The target is a PqqD family protein from Priestia megaterium.

Target sequence: MNFQTSQNVVFTETDGEAVVLDIESGIYFGLDEVGVDIWKLIEQHGSSDKVKKNMLKMYDVQEEVLEVQLHTFLESLLEKGLITSV

Starting nanobody, numbered sequentially along its chain: QVQLVESGGGLVQAGGSLRLSCAVSGRTSSLAAVGWFRQAPGKEREFVAGIVLLGGFTYVADSAKGRFTISRDNAKNSVYLQMDSLKPEDTALYYCAAQLLDGVRSISDPREEWYWGQGTQVTVSS

This is the structural model for those sequences.
């Protein structure tokens, strides 16, 4: 699966907070530390397989658990238009 | 534990201007957005304008575009709604509202989880 961040989306970090904002719709999504890692990996790699592989190196988590959680997170971003399929 | 206090409402003739202020206090470190909504008698509360605090992006409802401007003063933790070219249809109780950074939010939907002020009345006479 390949993704890219939407062209209308900005990512902003400051003082321990992070937000992804669609500047056209005004929909925004707050990100915790794990969500920030996923977002940055999407920007860097664009491949869900590469995002998963990198996350497994970063976190002590079972692959099956990560796969479900990552899928859920990506589907939410897709549904909100914050990322798009390529 | 966020408190909002609106001020600046009043009676104004059509074509006139008002500036509403919203002072935000309490646990403000997690604020994501501040918005202005309004409710006329017998109508549902509707979005007027909003600002996403991180980045300063603003959104204005179609009915208010070109007439209303939202802005903020970080030093005073205040958000302002400048209302120009007022019409009798703008008569309503105007609410300031705040959202915390928590999940996926829409700045324009009054059904989201907002902390609400008590409102300030704007009356535009013809």
């Amino acid at each position: 699966m390949n993704f890219q961040t939407s062209q209308n989306v900005v990512f902003t970090e400051t003082d321990g907070e992070a937000v992804v904002l669609d500047i056209e719709s005004g929909i925004y999504f707050g990100l915790d530390e794990v969500g920030v890692d996923i977002w940055k990996l999407i920007e860097q790699h664009g491949s869900s397989d590469k995002v998963k592989k990198n996350m497994l190196k970063m976190y002590d988590v079972q692959e099956e658990v990560l796969e479900v959680q990552l899928h859920t997170f990506l589907e939410s971003l897709l549904e909100k238009g914050l990322i798009t399929s390529v | 534990q966020v408190q909002l206090v609106e001020s600046g409402g009043g009676l104004v003739q059509a074509g006139g201007s008002l500036r509403l202020s919203c002072a935000v206090s309490g646990r403000t470190s997690s604020l994501a957005a501040v918005g202005w909504f309004r409710q006329a008698p017998g109508k549902e509360r509707e979005f007027v304008a909003g600002i996403v605090l991180l980045g300063g992006f603003t959104y204005v409802a179609d009915s208010a575009k070109g007439r209303f401007t939202i802005s903020r003063d970080n030093a005073k933790n205040s958000v302002y709604l400048q209302m120009d070219s007022l019409k009798p249809e703008d008569t309503a109780l105007y609410y300031c509202a705040a959202q915390l950074l928590d999940g996926v939010r829409s700045i324009s939907d009054p059904r989201e989880e907002w902390y609400w002020g008590q409102g300030t009345q704007v009356t535009v006479s013809s």

The structures and binding effects described here come from computational prediction, and none has been measured.

## Variant 1

Think of S29Y, V52I and G103F together as a downgrade to predicted binding. They enlarge one side chain in each of the nanobody's three binding loops, adding aromatic rings to CDR1 and CDR3. Neither this variant nor the starting design can be placed reliably on the target, so contacts cannot explain the decline. The starting design stays.

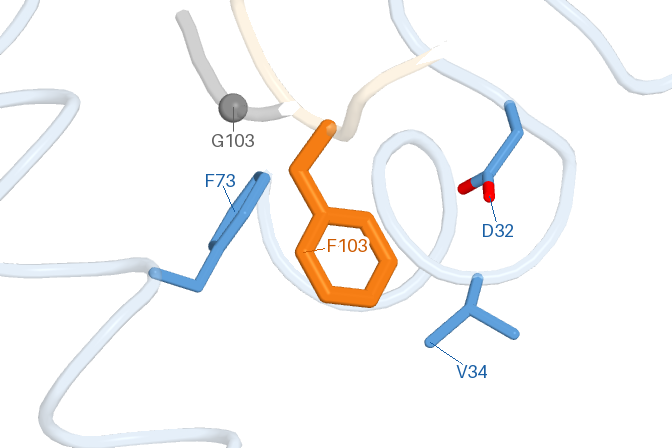
G103F near target D32, V34 and F73, with the old binder overlaid on the new pose, the old side chain gray, the new one orange and target residues blue. Throughout, dashed lines are the polar contacts of just the one model drawn; some don't hold up in repeat predictions, and the text doesn't count them.

## Variant 2

The S30A, A33L and R105T variant probably binds less strongly than the starting design, according to the prediction. CDR1 becomes more hydrophobic, while CDR3 gives up a long, positively charged side chain. The binder's position remains uncertain, and all three substitutions are dropped.

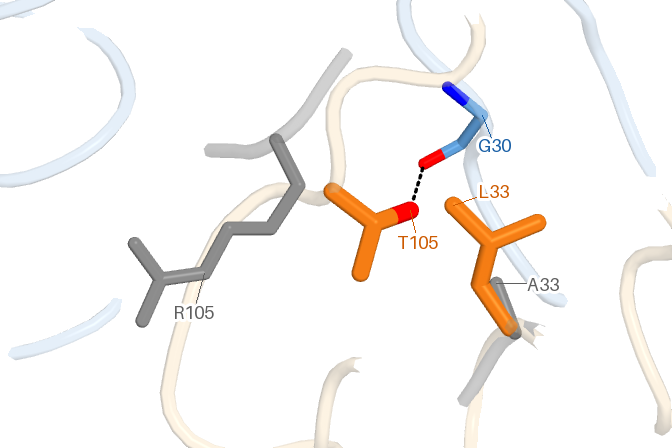
R105T and A33L with target G30, the old binder overlaid on the new pose.

## Variant 3

Predicted binding with S30Y, V52W and I107N worsens. The large rings added to CDR1 and CDR2 could in principle bury plenty of surface, while CDR3 trades a hydrophobic side chain for a polar amide. No dependable complex emerges to show which change matters, and the starting design is retained.

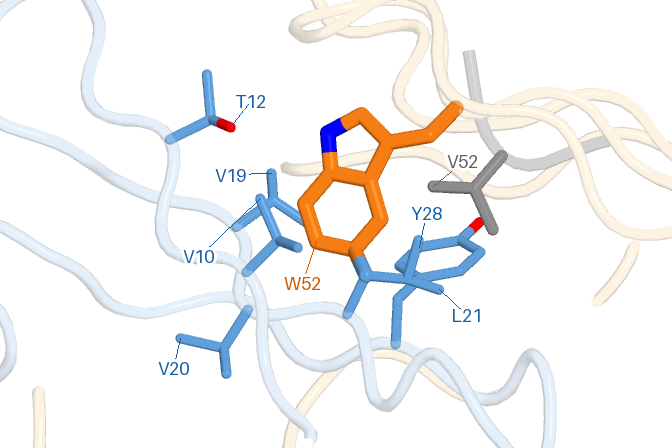
V52W among target V10, T12, V19, V20, L21 and Y28.

## Variant 4

Carrying L54I, L100D, L101W and R111F, the binder is expected to bind less well than the starting design. The CDR2 change only moves a branch in the side chain, but CDR3 gains two aromatic rings and shifts toward negative charge. The docking is still too uncertain to interpret, and none of the four is kept.

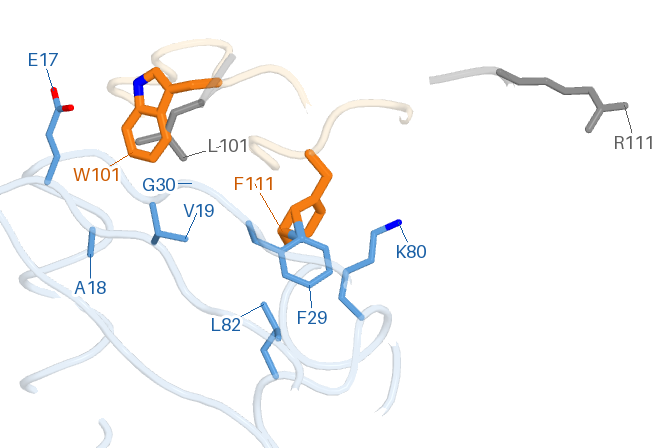
L101W and R111F with target E17, A18, V19, F29, G30, K80 and L82.

## Variant 5

For binding to the target, V52L and F57N are predicted to make little difference. Both sit in CDR2, where one lengthens a hydrophobic side chain and the other replaces a ring with a small amide. The binder still has no well-defined placement, so the starting design remains the best design so far.

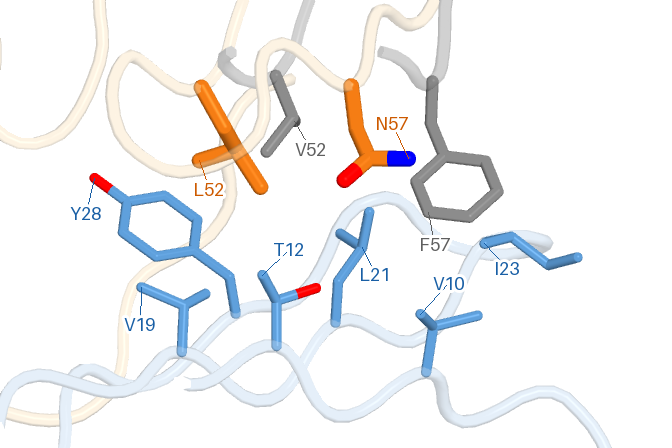
V52L and F57N beside target V10, T12, V19, L21, I23 and Y28.

## Variant 6

Think of V52I and L54V as an upgrade to predicted binding. For the first time, the binder settles into a credible position. In CDR2, I52 rests against target L21 and Y28, while V54 fits against target T12, E17 and V19.

Both new side chains are hydrophobic and branch close to the backbone, which plausibly suits the surface of these target strands. V52I also appears in the unsuccessful first variant, and neither substitution is tested alone, so the credit belongs to the pair. Both are carried forward.

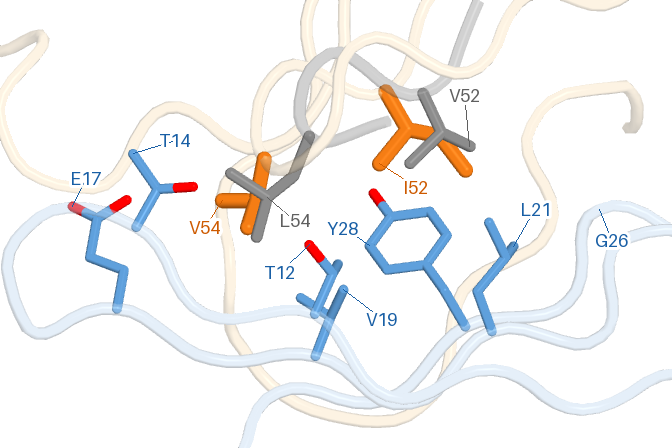
L54V and V52I with target T12, T14, E17, V19, L21, G26 and Y28.

## Variant 7

The A32G, Y59F and R105K variant is predicted to bind more strongly, and it becomes the best design so far. In CDR2, removing the tyrosine hydroxyl costs a hydrogen bond to the backbone of target I23, but F59 keeps the contacts with target I23 and G26 and adds L21. That extra hydrophobic packing may outweigh the lost bond.

In CDR1, G32 now only grazes target Y28, while K105 in CDR3 preserves arginine's packing and backbone hydrogen bond with that same residue. Binder V54 loses touch with target T12.

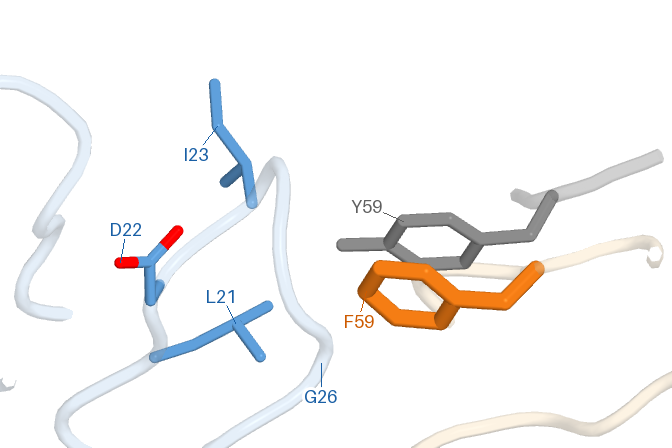
Y59F beside target L21, D22, I23 and G26.

## Variant 8

Predicted binding with F57V and S108L holds about level. In CDR2, F57 spans target V10, L21 and I23, whereas the smaller valine reaches only L21. In CDR3, leucine turns a glancing contact with target S25 into packing against S25 and G26, and binder S106 gains a hydrogen bond to the S25 backbone. The losses and gains may cancel. Neither substitution is adopted here.

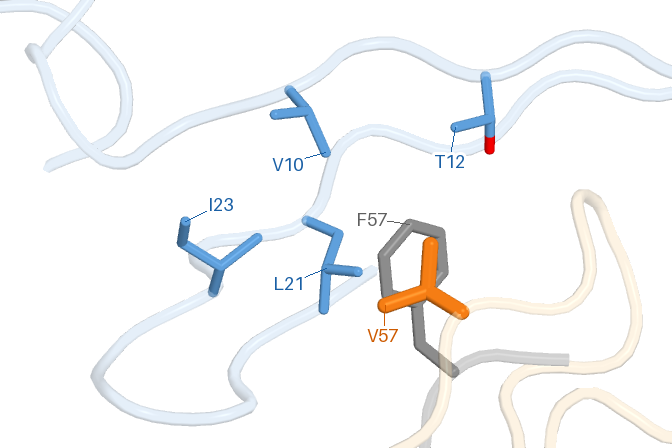
F57V with target V10, T12, L21 and I23.

## Variant 9

Carrying G55A and K105H, the binder falls behind the best design so far in predicted binding. In CDR2, alanine leans on target T14, which glycine only brushes. In CDR3, however, histidine loses lysine's packing against target Y28, and its backbone hydrogen bond moves from Y28 to target G30. Disturbing that backbone pairing may cost more than a methyl group can repay. Both changes are discarded.

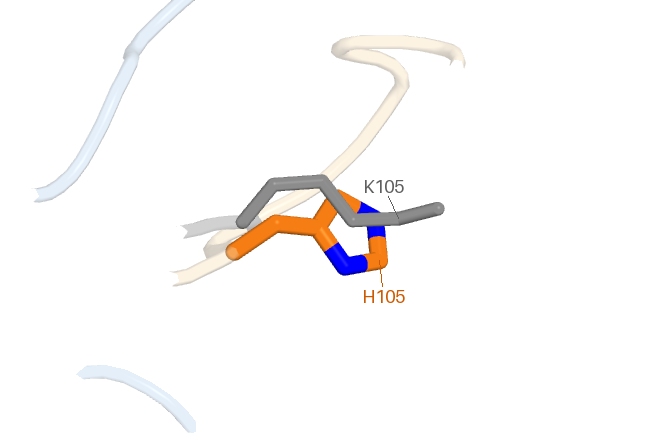
K105H, with the old binder overlaid on the new pose and no target residue close enough to draw.

## Variant 10

For predicted binding, D102E, S106E and S108L together are very harmful. Within CDR3, E102 gains a faint contact with target D32, E106 lies against target I27 and F29 where serine made only light contacts, and L108 finds no steady partner.

The whole binder also shifts. Although its F59 and L101 pick up contacts, I52 and F57 both lose target L21, and A33 loses target Y28. That rearrangement is a likelier explanation than any single side chain, and the set is rejected.

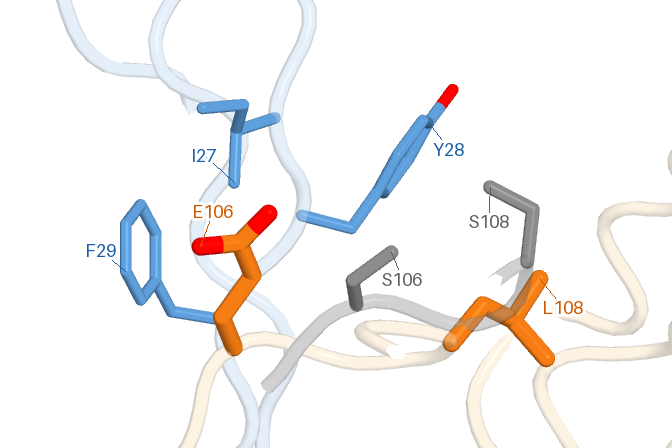
S106E and S108L with target I27, Y28 and F29, the old binder overlaid on the new pose.

## Variant 11

Think of F59S, L101P and E112P as a major downgrade to predicted binding. Beforehand, F59 in CDR2 covers target L21, I23 and G26. In CDR3, L101 contacts target V19, Y28 and G30, and E112 forms a salt bridge with target K80. Afterward, the binder has no reliable placement. Losing an aromatic ring while constraining CDR3 with two prolines could undermine both loops at once. Nothing is kept.

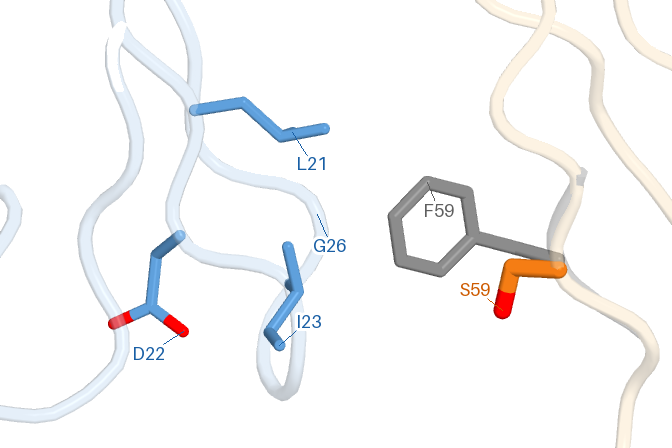
F59S with target L21, D22, I23 and G26, the variant overlaid on the earlier design's pose.

## Variant 12

The S29R, V104A, S106E and E112S variant is expected to bind more strongly. In CDR3, A104 keeps valine's contacts with target F29 and K80, and E106 rests on target I27, which serine only skims. S112 gives up the salt bridge to target K80, so that bridge appears dispensable.

In CDR1, R29 has no steady contact, but neighboring S30 gains a hydrogen bond to target E17. Binder L101 gains target E17 and loses V19, and binder V54 recovers target T12. The benefit may come partly from these indirect adjustments. All four substitutions go forward.

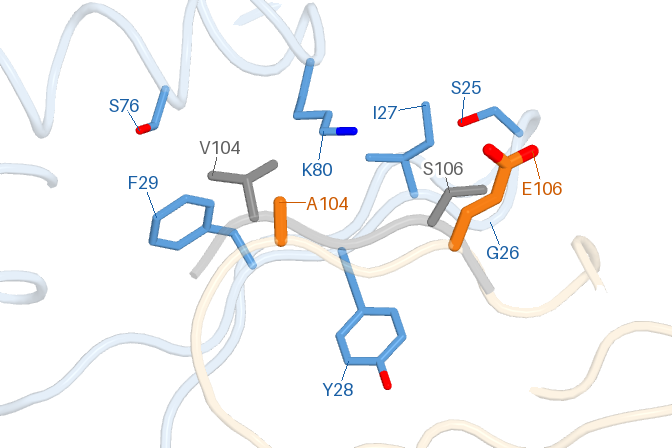
V104A and S106E among target S25, G26, I27, Y28, F29, S76 and K80.

## Variant 13

Predicted binding with A33R, V54A, F57Y and L101Y worsens sharply, and the complex is no longer well defined. A bulky, charged arginine replaces the CDR1 alanine that sits against target Y28. In CDR2, alanine trims the valine that covers target T12, E17, A18 and V19. The two tyrosines add bulk and polarity at established packing sites in CDR2 and CDR3. Any of these could spoil the fit, and all are dropped.

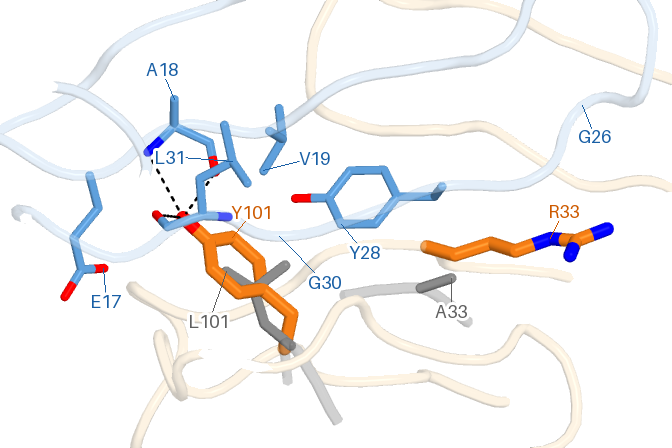
L101Y and A33R with target E17, A18, V19, G26, Y28, G30 and L31.

## Variant 14

Carrying L100D, S108L and W114Y, the binder is predicted to bind far less well than the best design so far. It cannot be docked with confidence, and the earlier contacts do not explain why. Of these CDR3 residues, L100 only brushes target Y28, S108 only brushes target S25, and W114 has no steady partner. An effect on the loop's own shape is possible. The variant is set aside.

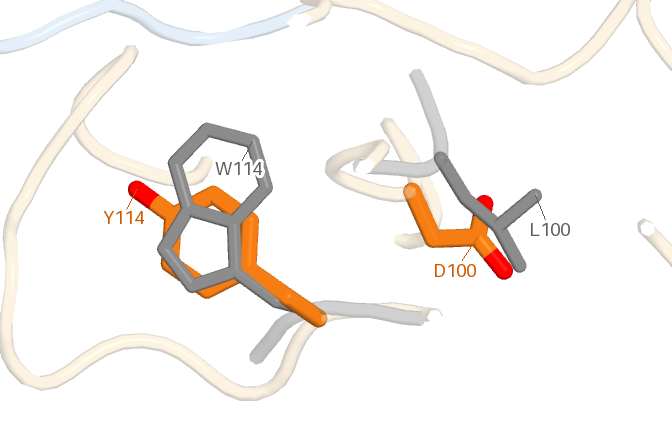
L100D and W114Y, with the variant overlaid on the earlier design's pose and no target residue close enough to draw.

## Variant 15

For binding to the target, S30R, G32N, G55D and E106M are predicted to be highly damaging. They replace the CDR1 serine that hydrogen-bonds to target E17 and the CDR3 glutamate that lies on target I27. They also add side chains at two binder glycines, G32 near target Y28 and G55 near target T12 and T14. Crowding or backbone strain is plausible, but there is no trustworthy pose to check. None is retained.

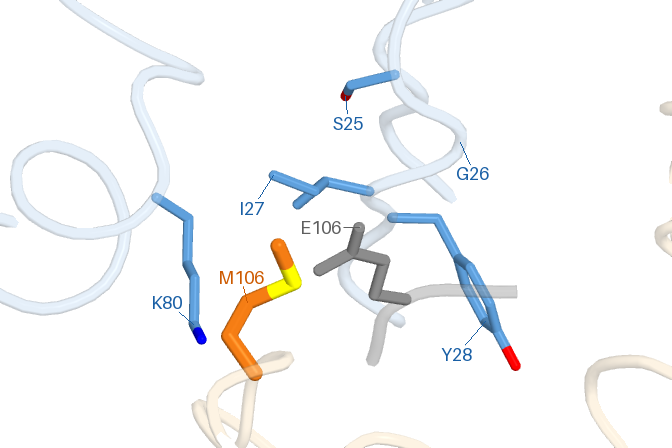
E106M with target S25, G26, I27, Y28 and K80, the variant overlaid on the earlier design's pose.

## Variant 16

Think of G32K, V54L, G55N and G103Y as a steep downgrade to modelled binding. Each loop loses a glycine, including G103 in CDR3, whose backbone hydrogen-bonds to that of target G30. V54L also restores the starting leucine where valine fits against the target's strands. The binder's placement becomes uncertain, perhaps because larger residues hinder its close approach, and the best design so far is unchanged.

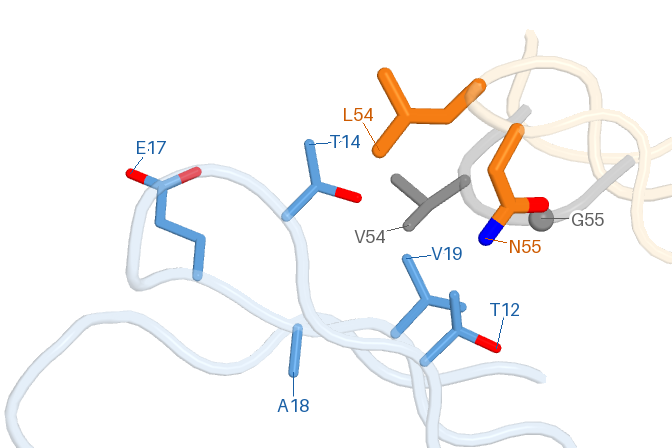
V54L and G55N beside target T12, T14, E17, A18 and V19.

## Variant 17

Predicted binding with L100D, D102E and S108L improves, and all three CDR3 substitutions are kept. L108 now packs against target S25, while D100 still only grazes target Y28 and position 102 remains without a steady partner. Binder F57 loses target V10. These small contact changes hardly explain the gain.

Context seems to matter more. This variant shares L100D and S108L with variant 14, but keeps W114 and adds D102E. It also contains all three substitutions that fare so badly in variant 10, now in a different background.

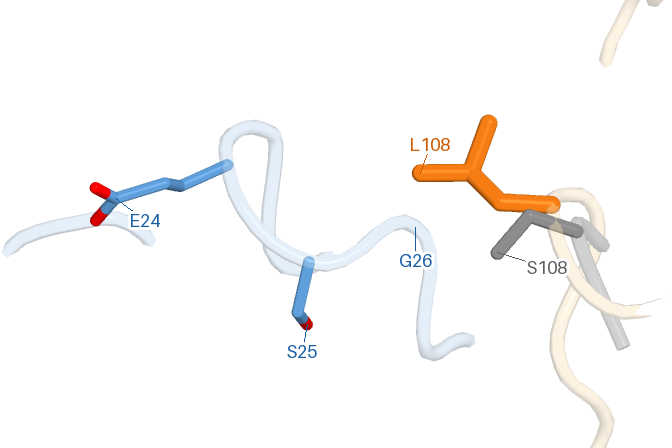
S108L beside target E24, S25 and G26.

## Variant 18

The G32L, L101D and E106D variant probably binds less strongly, going by the prediction. In CDR1, L32 gains packing against target V19 and Y28, and in CDR3 the shorter D106 still reaches target I27. But D101 loses all of leucine's contacts with target E17, Y28 and G30, and binder S30 loses its hydrogen bond to E17. Replacing a hydrophobic contact with a negative charge near that glutamate is a plausible cause. The set is dropped.

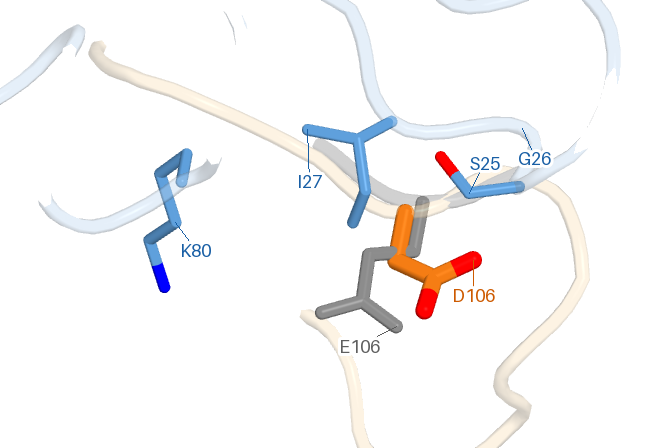
E106D with target S25, G26, I27 and K80.

## Variant 19

Predicted binding with F57Y, F59S and I107R worsens greatly, leaving no reliable pose. The two CDR2 phenylalanines had covered target L21 and I23, while I107 in CDR3 had packed against target G26 and paired with its backbone. All three replacements are more polar, which probably suits this patch poorly. F59S now features in two severe losses, though never alone. None of these changes is kept.

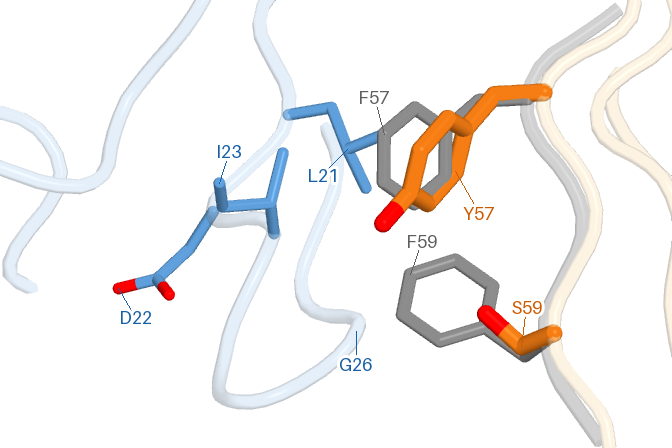
F59S and F57Y with target L21, D22, I23 and G26, the variant overlaid on the earlier design's pose.

## The final design

The overall best is variant 17, which has a confidently modelled interface and is predicted to bind far better than the starting design. It carries S29R, A32G, V52I, L54V, Y59F, L100D, D102E, V104A, R105K, S106E, S108L and E112S.

Final sequence: QVQLVESGGGLVQAGGSLRLSCAVSGRTRSLGAVGWFRQAPGKEREFVAGIILVGGFTFVADSAKGRFTISRDNAKNSVYLQMDSLKPEDTALYYCAAQDLEGAKEILDPRSEWYWGQGTQVTVSS

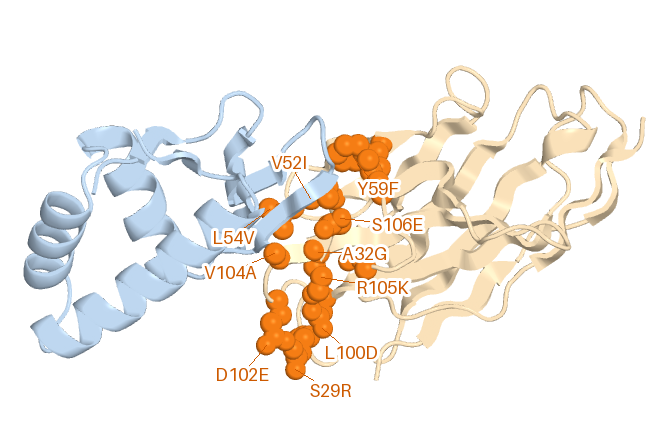
The whole final complex, with the target pale blue, the binder pale orange and side chains that differ from the start shown as orange spheres.

## What this target wants

The predictions favor a hydrophobic CDR2 with carefully sized side chains. Binder I52 sits against target L21 and Y28, compact V54 covers target T12 and E17 through V19, and phenylalanines at binder positions 57 and 59 share target L21 and I23.

Target Y28 is the hub, taking both packing and hydrogen bonds from the binder's small A33, polar Q99 and long K105. CDR3 pairs backbone to backbone with this stretch of the target, K105 with Y28 and I107 with G26. Around that pairing, the favored design places hydrophobic L101 against target E17, Y28 and G30, small A104 against target F29 and K80, E106 against target I27, and L108 against target S25. In CDR1, a serine at position 30 supplies a hydrogen bond to target E17.

The predictions disfavor combinations that make binder positions 59, 101 or 107 polar, enlarge position 33, replace the glycines at 32, 55 or 103, or shift the backbone pairing. These lessons come from grouped substitutions, and the same change can appear in both a gain and a loss, so each is best judged alongside the rest of its loop.